Engineer: The target is a bacterial coiled coil domain-containing protein: MSKKDELVHEIKAQIDEWSAEIEILEKQIEKAKPDIKVKQEEQLSLLRNKYYEAKQKLLDVQSSSEEAWDDIKEGIEDSWKSIQSAFSKALLRFK

The starting binder is a nanobody, numbered sequentially along its chain: QVQLQESGGGLVQAGGSLRLSCAASGNTSSLNVMGWYRQAPGKEREFVAAISKLRQTDYADSVKGRFTISRDNAKNTVYLQMNSLKPEDTAVYYCASITRDYWGQGTQVTVSS

Structure prediction before any mutation:
Amino acid sequence: MSKKDELVHEIKAQIDEWSAEIEILEKQIEKAKPDIKVKQEEQLSLLRNKYYEAKQKLLDVQSSSEEAWDDIKEGIEDSWKSIQSAFSKALLRFK
Amino acid sequence: QVQLQESGGGLVQAGGSLRLSCAASGNTSSLNVMGWYRQAPGKEREFVAAISKLRQTDYADSVKGRFTISRDNAKNTVYLQMNSLKPEDTAVYYCASITRDYWGQGTQVTVSS
């Protein structure tokens, strides 16, 4: 696989994992007491925002040509790592 | 689908140290944030420490500076190093996932004065 194809595969796998984690947390929030629910919904919103950023990143990678990829790959990879770190931090706060 | 097994508890004198381990098995790819909780007799279960797959950490104020959480992602194992133990640290310690839908059975830690 090309390096572009490897990144596409990685982002897709991560999106699937994050979608599953979000779904589980949504079900937990439905059962939470009202005061806990408000805080947890704020945290879930942060997770959803990063999930959507990942989906947009996937589209950016998929829409780039192989020729353009060499010019932009470092910036895209750095942005992707930032998105992953932010999601992980938000998930850590969910406790 | 996921099993969590704690180990490393025991009896120790105040000021002593213990290291807890939590081995995960089964479909461990779904485990991102793992944590330690504890419950003393007659009290509610309380948060102790958490760690993400990227090794970002968070601690309860009562254990900061004394406890260190770490993980070995290749071994699917999370550790809690407990130093400068106090009698008030006496509790059953539980390993759990971020969703708290996977819990271990607990390991007893007893700190004598």
């Amino acid at each position: 696989m090309s390096k572009k194809d490897e990144l596409v595969h990685e982002i897709k796998a991560q999106i699937d994992e994050w979608s599953a984690e979000i779904e589980i947390l949504e079900k937990q929030i439905e059962k939470a007491k009202p005061d806990i629910k408000v805080k947890q919904e704020e945290q879930l919103s942060l997770l959803r925002n990063k999930y959507y950023e990942a989906k947009q990143k996937l589209l950016d990678v998929q829409s780039s040509s192989e020729e353009a990829w060499d010019d932009i790959k470092e910036g895209i990879e750095d942005s992707w790592k930032s998105i992953q770190s932010a999601f992980s931090k938000a998930l850590l706060r969910f406790k | 689908q996921v099993q969590l097994q704690e180990s490393g508890g025991g009896l120790v004198q105040a000021g002593g140290s213990l290291r807890l381990s939590c081995a995960a098995s089964g479909n461990t790819s779904s485990l991102n944030v793992m944590g330690w909780y504890r419950q003393a007799p007659g009290k509610e279960r309380e948060f102790v420490a958490a760690i993400s797959k990227l090794r970002q950490t968070d601690y309860a104020d009562s254990v900061k500076g004394r406890f260190t959480i770490s993980r070995d992602n290749a071994k699917n194992t999370v550790y809690l190093q407990m130093n400068s133990l106090k009698p008030e640290d006496t509790a059953v310690y539980y390993c759990a996932s971020i969703t708290r839908d996977y819990w271990g059975q607990g390991t007893q830690v007893t700190v004598s004065s």

Analyst: The effects discussed here come from a structure prediction model, so structures and outcomes alike are computed and may not reflect real binding.

Engineer: True or false: with Arg100→Trp in CDR3, the binder is predicted to bind less well than its parent, the starting design.

Analyst: True, predicted binding is weaker. The binder's Arg100 only grazes the target's Gln28, yet with tryptophan there the model cannot place the binder reliably. Trading a flexible, charged side chain for a bulky ring may be to blame, but so faint a contact explains little.

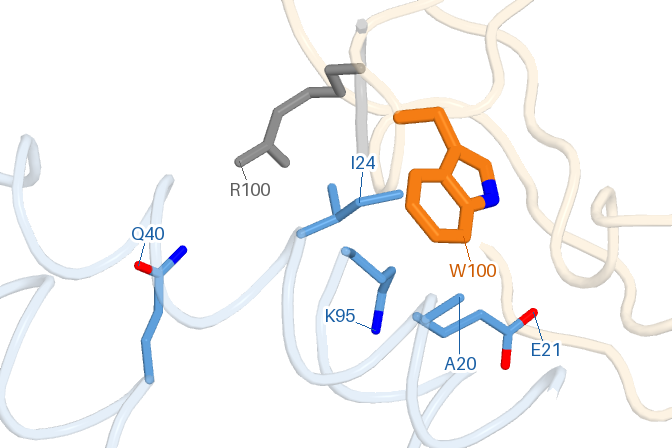
Arg100→Trp overlaid on the parent's pose near target Glu21 and Ile24, with the old side chain gray, the new one orange and target residues blue. In every panel, a dashed line is a polar contact in that particular model; the text goes by what most predictions agree on, which may be fewer bonds.

Engineer: Does Ser52→Gly/Thr57→Arg/Asp58→Asn, all in CDR2, gain or lose predicted affinity?

Analyst: It loses a great deal, and no dependable binding position emerges. In the parent, Ser52 hydrogen-bonds to the target's Ser88, Thr57 brushes Leu92, and Asp58 lies against Leu92 while forming a salt bridge with Lys95. Glycine removes the hydroxyl and asparagine the negative charge. Either could matter, as could the added arginine, but this variant cannot separate them.

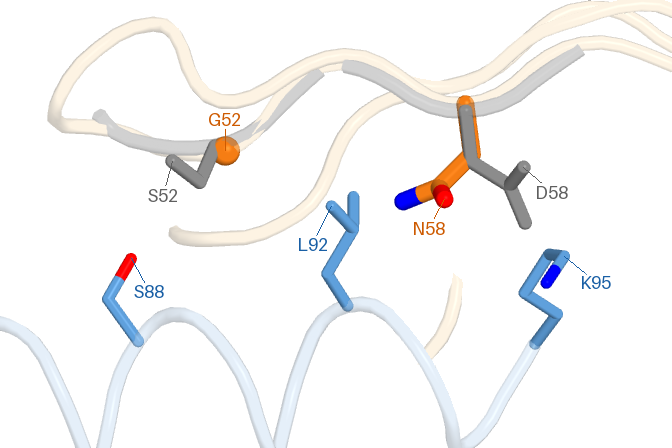
Asp58→Asn and Ser52→Gly overlaid on the parent's pose, with target Ser88, Leu92 and Lys95.

Engineer: True or false: Ser52→His alone changes predicted binding very little.

Analyst: False; it deteriorates sharply. The parent's hydrogen bond to target Ser88 gives way to an uncertain pose. Histidine can form hydrogen bonds too, so the likely trouble is fitting a ring where a small hydroxyl sat close to the helix.

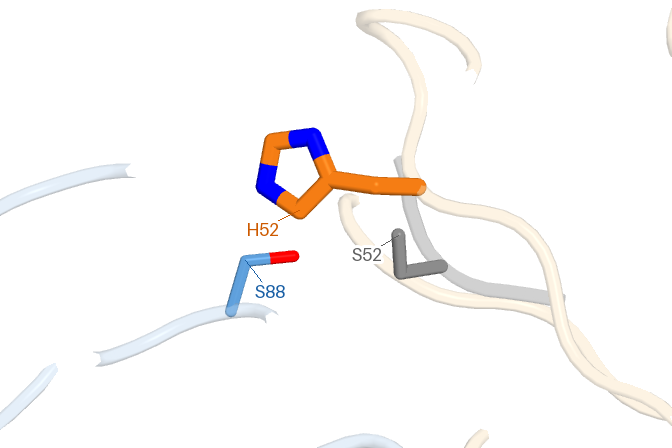
Ser52→His beside target Ser88.

Engineer: With Val33→Gly in CDR1, is the binder expected to fall behind the parent?

Analyst: Yes, far behind. The binder's Val33 rests against the target's Leu91 and Leu92, and with glycine the model finds no convincing arrangement. Removing the side chain probably uncovers those hydrophobic leucines, and it may loosen the loop as well.

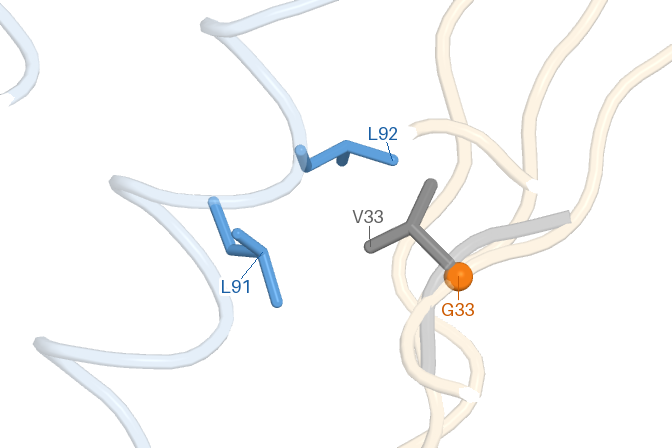
Val33→Gly overlaid on the parent's pose, with target Leu91 and Leu92.

Engineer: Explain whether Ser29→Asp/Ser30→Asp/Ser52→Leu gains or loses predicted affinity.

Analyst: It loses heavily, with no trustworthy pose. The parent's CDR1 serines 29 and 30 skim the target's Glu17 and Glu21 respectively, so aspartates there could be repelled. Leucine at 52 is larger than serine and cannot hydrogen-bond to target Ser88 through its side chain. Both explanations are plausible, and neither is isolated.

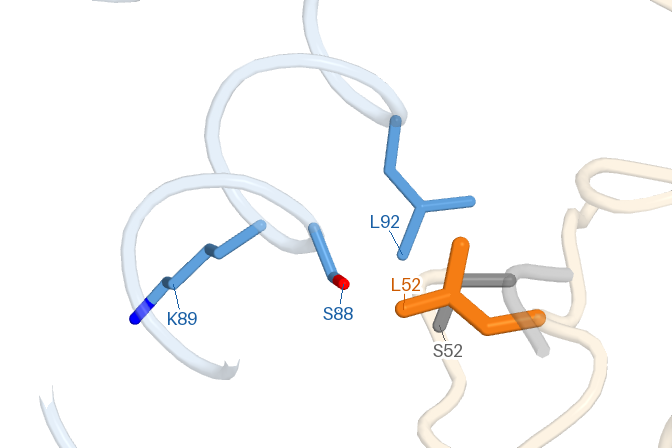
Ser52→Leu with target Ser88, Lys89 and Leu92.

Engineer: True or false: Ser29→Arg/Ser52→Thr/Gln56→His makes little difference to modelled binding.

Analyst: False; it improves, and this variant becomes the parent. In CDR2, Thr52 keeps the hydrogen bond to target Ser88 and adds close contact with Ser88 and Leu92, as suits a hydroxyl with a methyl beside it. His56 keeps glutamine's hydrogen bonds to Ser85 and Ser88 and lies along both and Lys89, though the bonds to the target's backbone go. Arg29 finds no lasting partner, and the binder's Val33 and Asp58 lose touch with Leu92. No single mutation can take the credit.

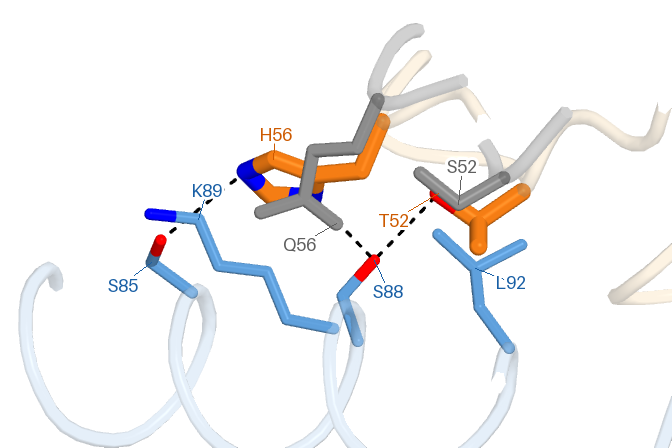
Gln56→His and Ser52→Thr with target Ser85, Ser88, Lys89 and Leu92.

Engineer: True or false: with Leu54→Pro in CDR2, the binder is no longer predicted to match this parent.

Analyst: True, it is expected to bind less well. Leu54 leans on the target's Gln84 and Ser88, whereas proline hardly reaches Ser88. The binder's Thr52 and His56 also lose their hydrogen bonds to Ser88, suggesting that proline's rigid backbone reshapes the loop. A new hydrogen bond from the binder's Arg100 to the backbone of target Phe94 does not compensate.

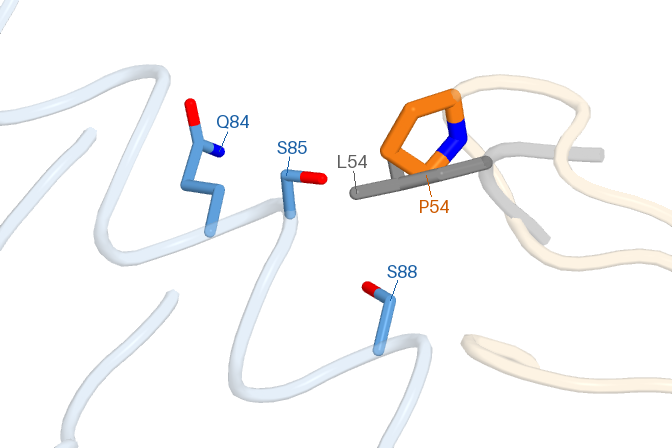
Leu54→Pro with target Gln84, Ser85 and Ser88.

Engineer: Does Thr99→Val in CDR3 raise or lower predicted affinity?

Analyst: It raises it, so Val99 is carried forward. In the parent, Thr99 contacts the target's Ile24. Valine nestles against both Ile24 and Leu25, and its backbone hydrogen-bonds to Gln28. The two side chains have nearly the same shape, so swapping a hydroxyl for a methyl probably suits this hydrophobic patch without needing more room.

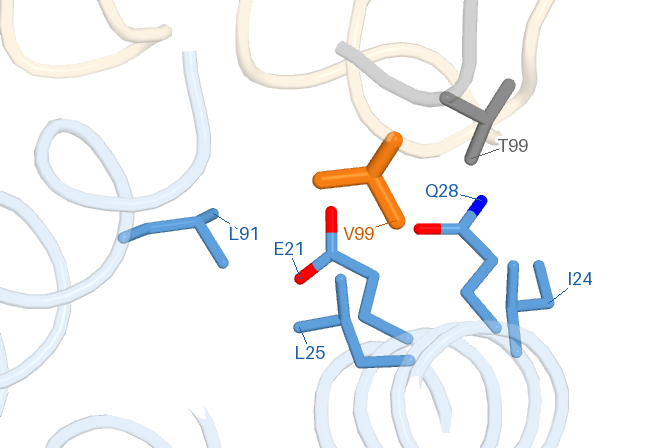
Thr99→Val with target Ile24, Leu25 and Gln28.

Engineer: True or false: His56→Tyr/Thr57→Phe/Ile98→Lys, across CDR2 and CDR3, leaves predicted binding much as it is.

Analyst: False; it falls steeply. Tyr56 keeps most of histidine's contacts but lacks the hydrogen bond to target Ser88, and Phe57, like threonine, only brushes Leu92. Lys98 stays against target Lys95 and hydrogen-bonds to its backbone, but brings like charges together. The binder's Ala50 gains contact with Lys95, while Val99 loses Ile24. Any of the mutations could contribute to the drop.

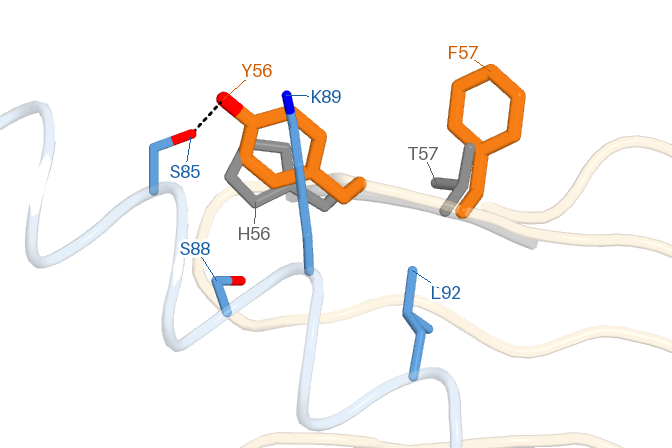
His56→Tyr and Thr57→Phe with target Ser85, Ser88, Lys89 and Leu92.

Engineer: With Ile98→Tyr alone, is the binder predicted to bind less well than the parent?

Analyst: No, about as well, and the parent keeps Ile98. Isoleucine touches the target's Lys95, while tyrosine also reaches Leu25 and Phe94, and the binder's Ala50 meets Lys95 too. The ring evidently fits, but the extra contact brings no clear predicted benefit.

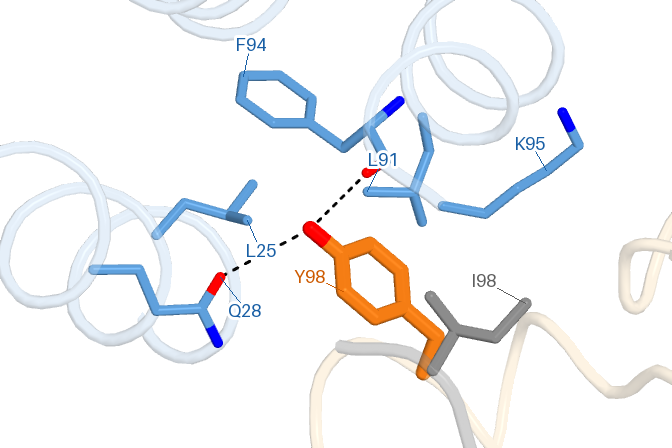
Ile98→Tyr with target Leu25, Phe94 and Lys95.

Engineer: Explain whether Leu54→Gln/His56→Ser/Val99→Lys is expected to gain or lose affinity.

Analyst: A large loss is predicted, and the binder's placement becomes uncertain. Glutamine makes the contact with target Gln84 and Ser88 more polar, serine may be too short to reach Ser85 and Ser88 as histidine does, and lysine puts a charge by the hydrophobic Ile24 and Leu25. With CDR2 and CDR3 altered together, the cause stays open.

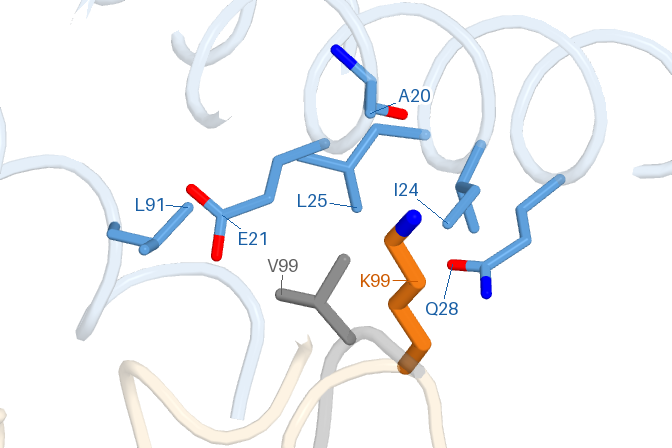
Val99→Lys overlaid on the parent's pose, with target Glu21, Ile24, Leu25 and Gln28.

Engineer: True or false: Asn32→Leu in CDR1 has little effect on computed binding.

Analyst: False; it improves, and this is the new parent. Asn32 touches only the target's Leu91. Leucine keeps that contact and extends to Glu17 and Glu21, spanning two helical stretches. A nonpolar side chain of similar size probably fits better against Leu91 and the hydrocarbon portions of the glutamates.

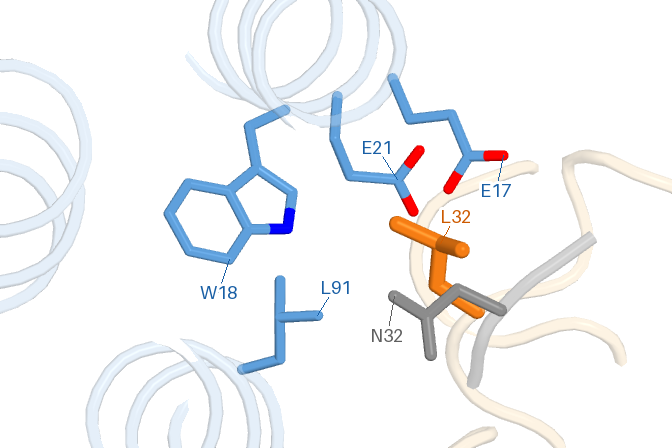
Asn32→Leu with target Glu17, Trp18, Glu21 and Leu91.

Engineer: True or false: with Val99→Phe, modelled binding falls short of the parent's.

Analyst: True, it is weaker in the prediction. Val99 now sits against target Glu21, Ile24 and Leu25. Phenylalanine keeps Glu21 and Leu25 and reaches Leu91 and Phe94, but gives up Ile24 and the backbone hydrogen bond to Gln28. The ring seems too large to sit where valine does.

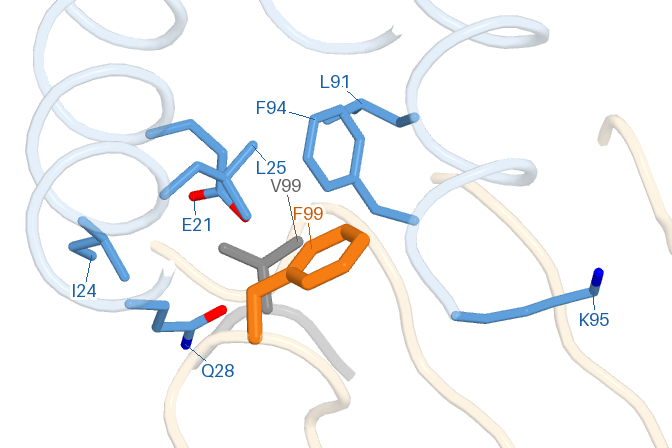
Val99→Phe with target Ile24, Leu25, Gln28, Leu91 and Phe94.

Engineer: Does Val99→Leu gain or lose predicted affinity?

Analyst: It loses a lot, even more than phenylalanine does. Leu99 keeps target Glu21 and the backbone bond to Gln28, but leaves both Ile24 and Leu25 for Leu91 and Phe94. Size alone therefore cannot be the reason. Valine's compact shape, branched next to the backbone, may be what holds it against Ile24 and Leu25.

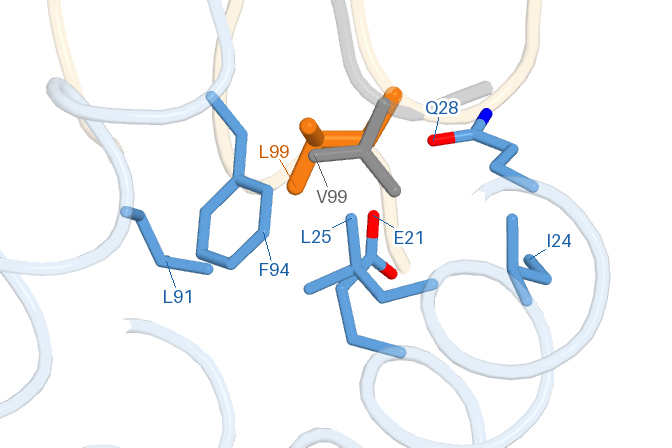
Val99→Leu with target Ile24, Leu25, Leu91 and Phe94.

Engineer: True or false: Ile98→Trp hardly changes predicted binding.

Analyst: False; it deteriorates greatly. Trp98 retains isoleucine's contact with target Lys95 and adds Phe94, so the contacts do not explain the loss. Since tyrosine is tolerated in an earlier parent, the broader double ring may simply be harder to accommodate.

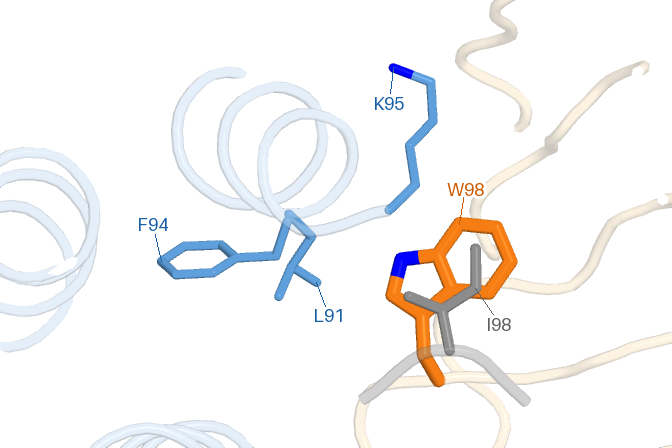
Ile98→Trp with target Leu91, Phe94 and Lys95.

Engineer: With Leu32→Tyr/Val99→Thr/Arg100→Lys, is the binder expected to trail the parent?

Analyst: Yes, by a wide margin. Tyr32 keeps target Glu21 and Leu91, trades Glu17 for Trp18 and Ser88, and makes a backbone hydrogen bond to Glu21. Thr99 keeps Ile24 and Leu25 but loses Glu21 and the bond to Gln28. The parent's Arg100 forms a salt bridge with Glu21 and rests on Ile24, whereas lysine merely grazes Phe94 and Lys95. New contacts from binder Lys53 to Glu17 and binder Ile98 to Phe94 do not make up the difference. Weaker CDR3 anchoring is plausible, though the mutations act together.

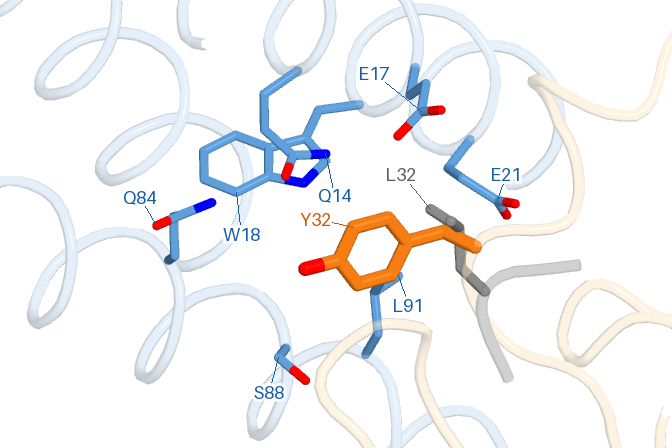
Leu32→Tyr with target Glu17, Trp18, Glu21, Ser88 and Leu91.

Engineer: Which design comes out best overall?

Analyst: The one carrying Ser29→Arg/Asn32→Leu/Ser52→Thr/Gln56→His/Thr99→Val. It is predicted to bind far better than the starting design, with a confidently modelled interface.

Its sequence is: QVQLQESGGGLVQAGGSLRLSCAASGNTRSLLVMGWYRQAPGKEREFVAAITKLRHTDYADSVKGRFTISRDNAKNTVYLQMNSLKPEDTAVYYCASIVRDYWGQGTQVTVSS

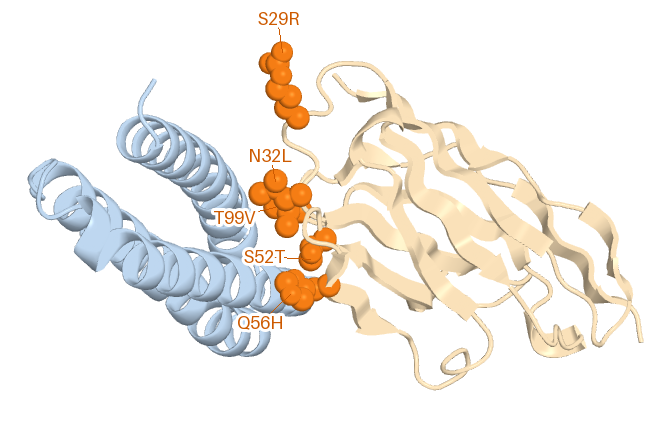
The whole final complex, with the target pale blue, the binder pale orange and side chains that differ from the start as orange spheres.

Engineer: What does this target want from a binder?

Analyst: The predictions favor modest hydrophobic side chains at the center: binder Leu32 and Val33 against target Leu91, and Val99 against Ile24 and Leu25. Around target Ser85 and Ser88, they favor a small hydroxyl-bearing residue at binder position 52 and a hydrogen-bonding one such as histidine at 56, supported by Leu54. Complementary charges flank these, with binder Asp58 paired to target Lys95 and binder Arg100 to target Glu21. The binder's framework Phe47 and Ile98 also lie against Lys95, and tyrosine is tolerated at 98.

The single mutations argue against glycine at binder position 33, histidine at 52, proline at 54, leucine or phenylalanine at 99, and tryptophan at 98 or 100. Placing like charges near the target's glutamates or Lys95 looks unfavorable too, though that evidence comes only from combined mutations. Overall, the predictions favor a close fit that preserves the hydrogen bonds to Ser88 over bulk that merely touches more of the target.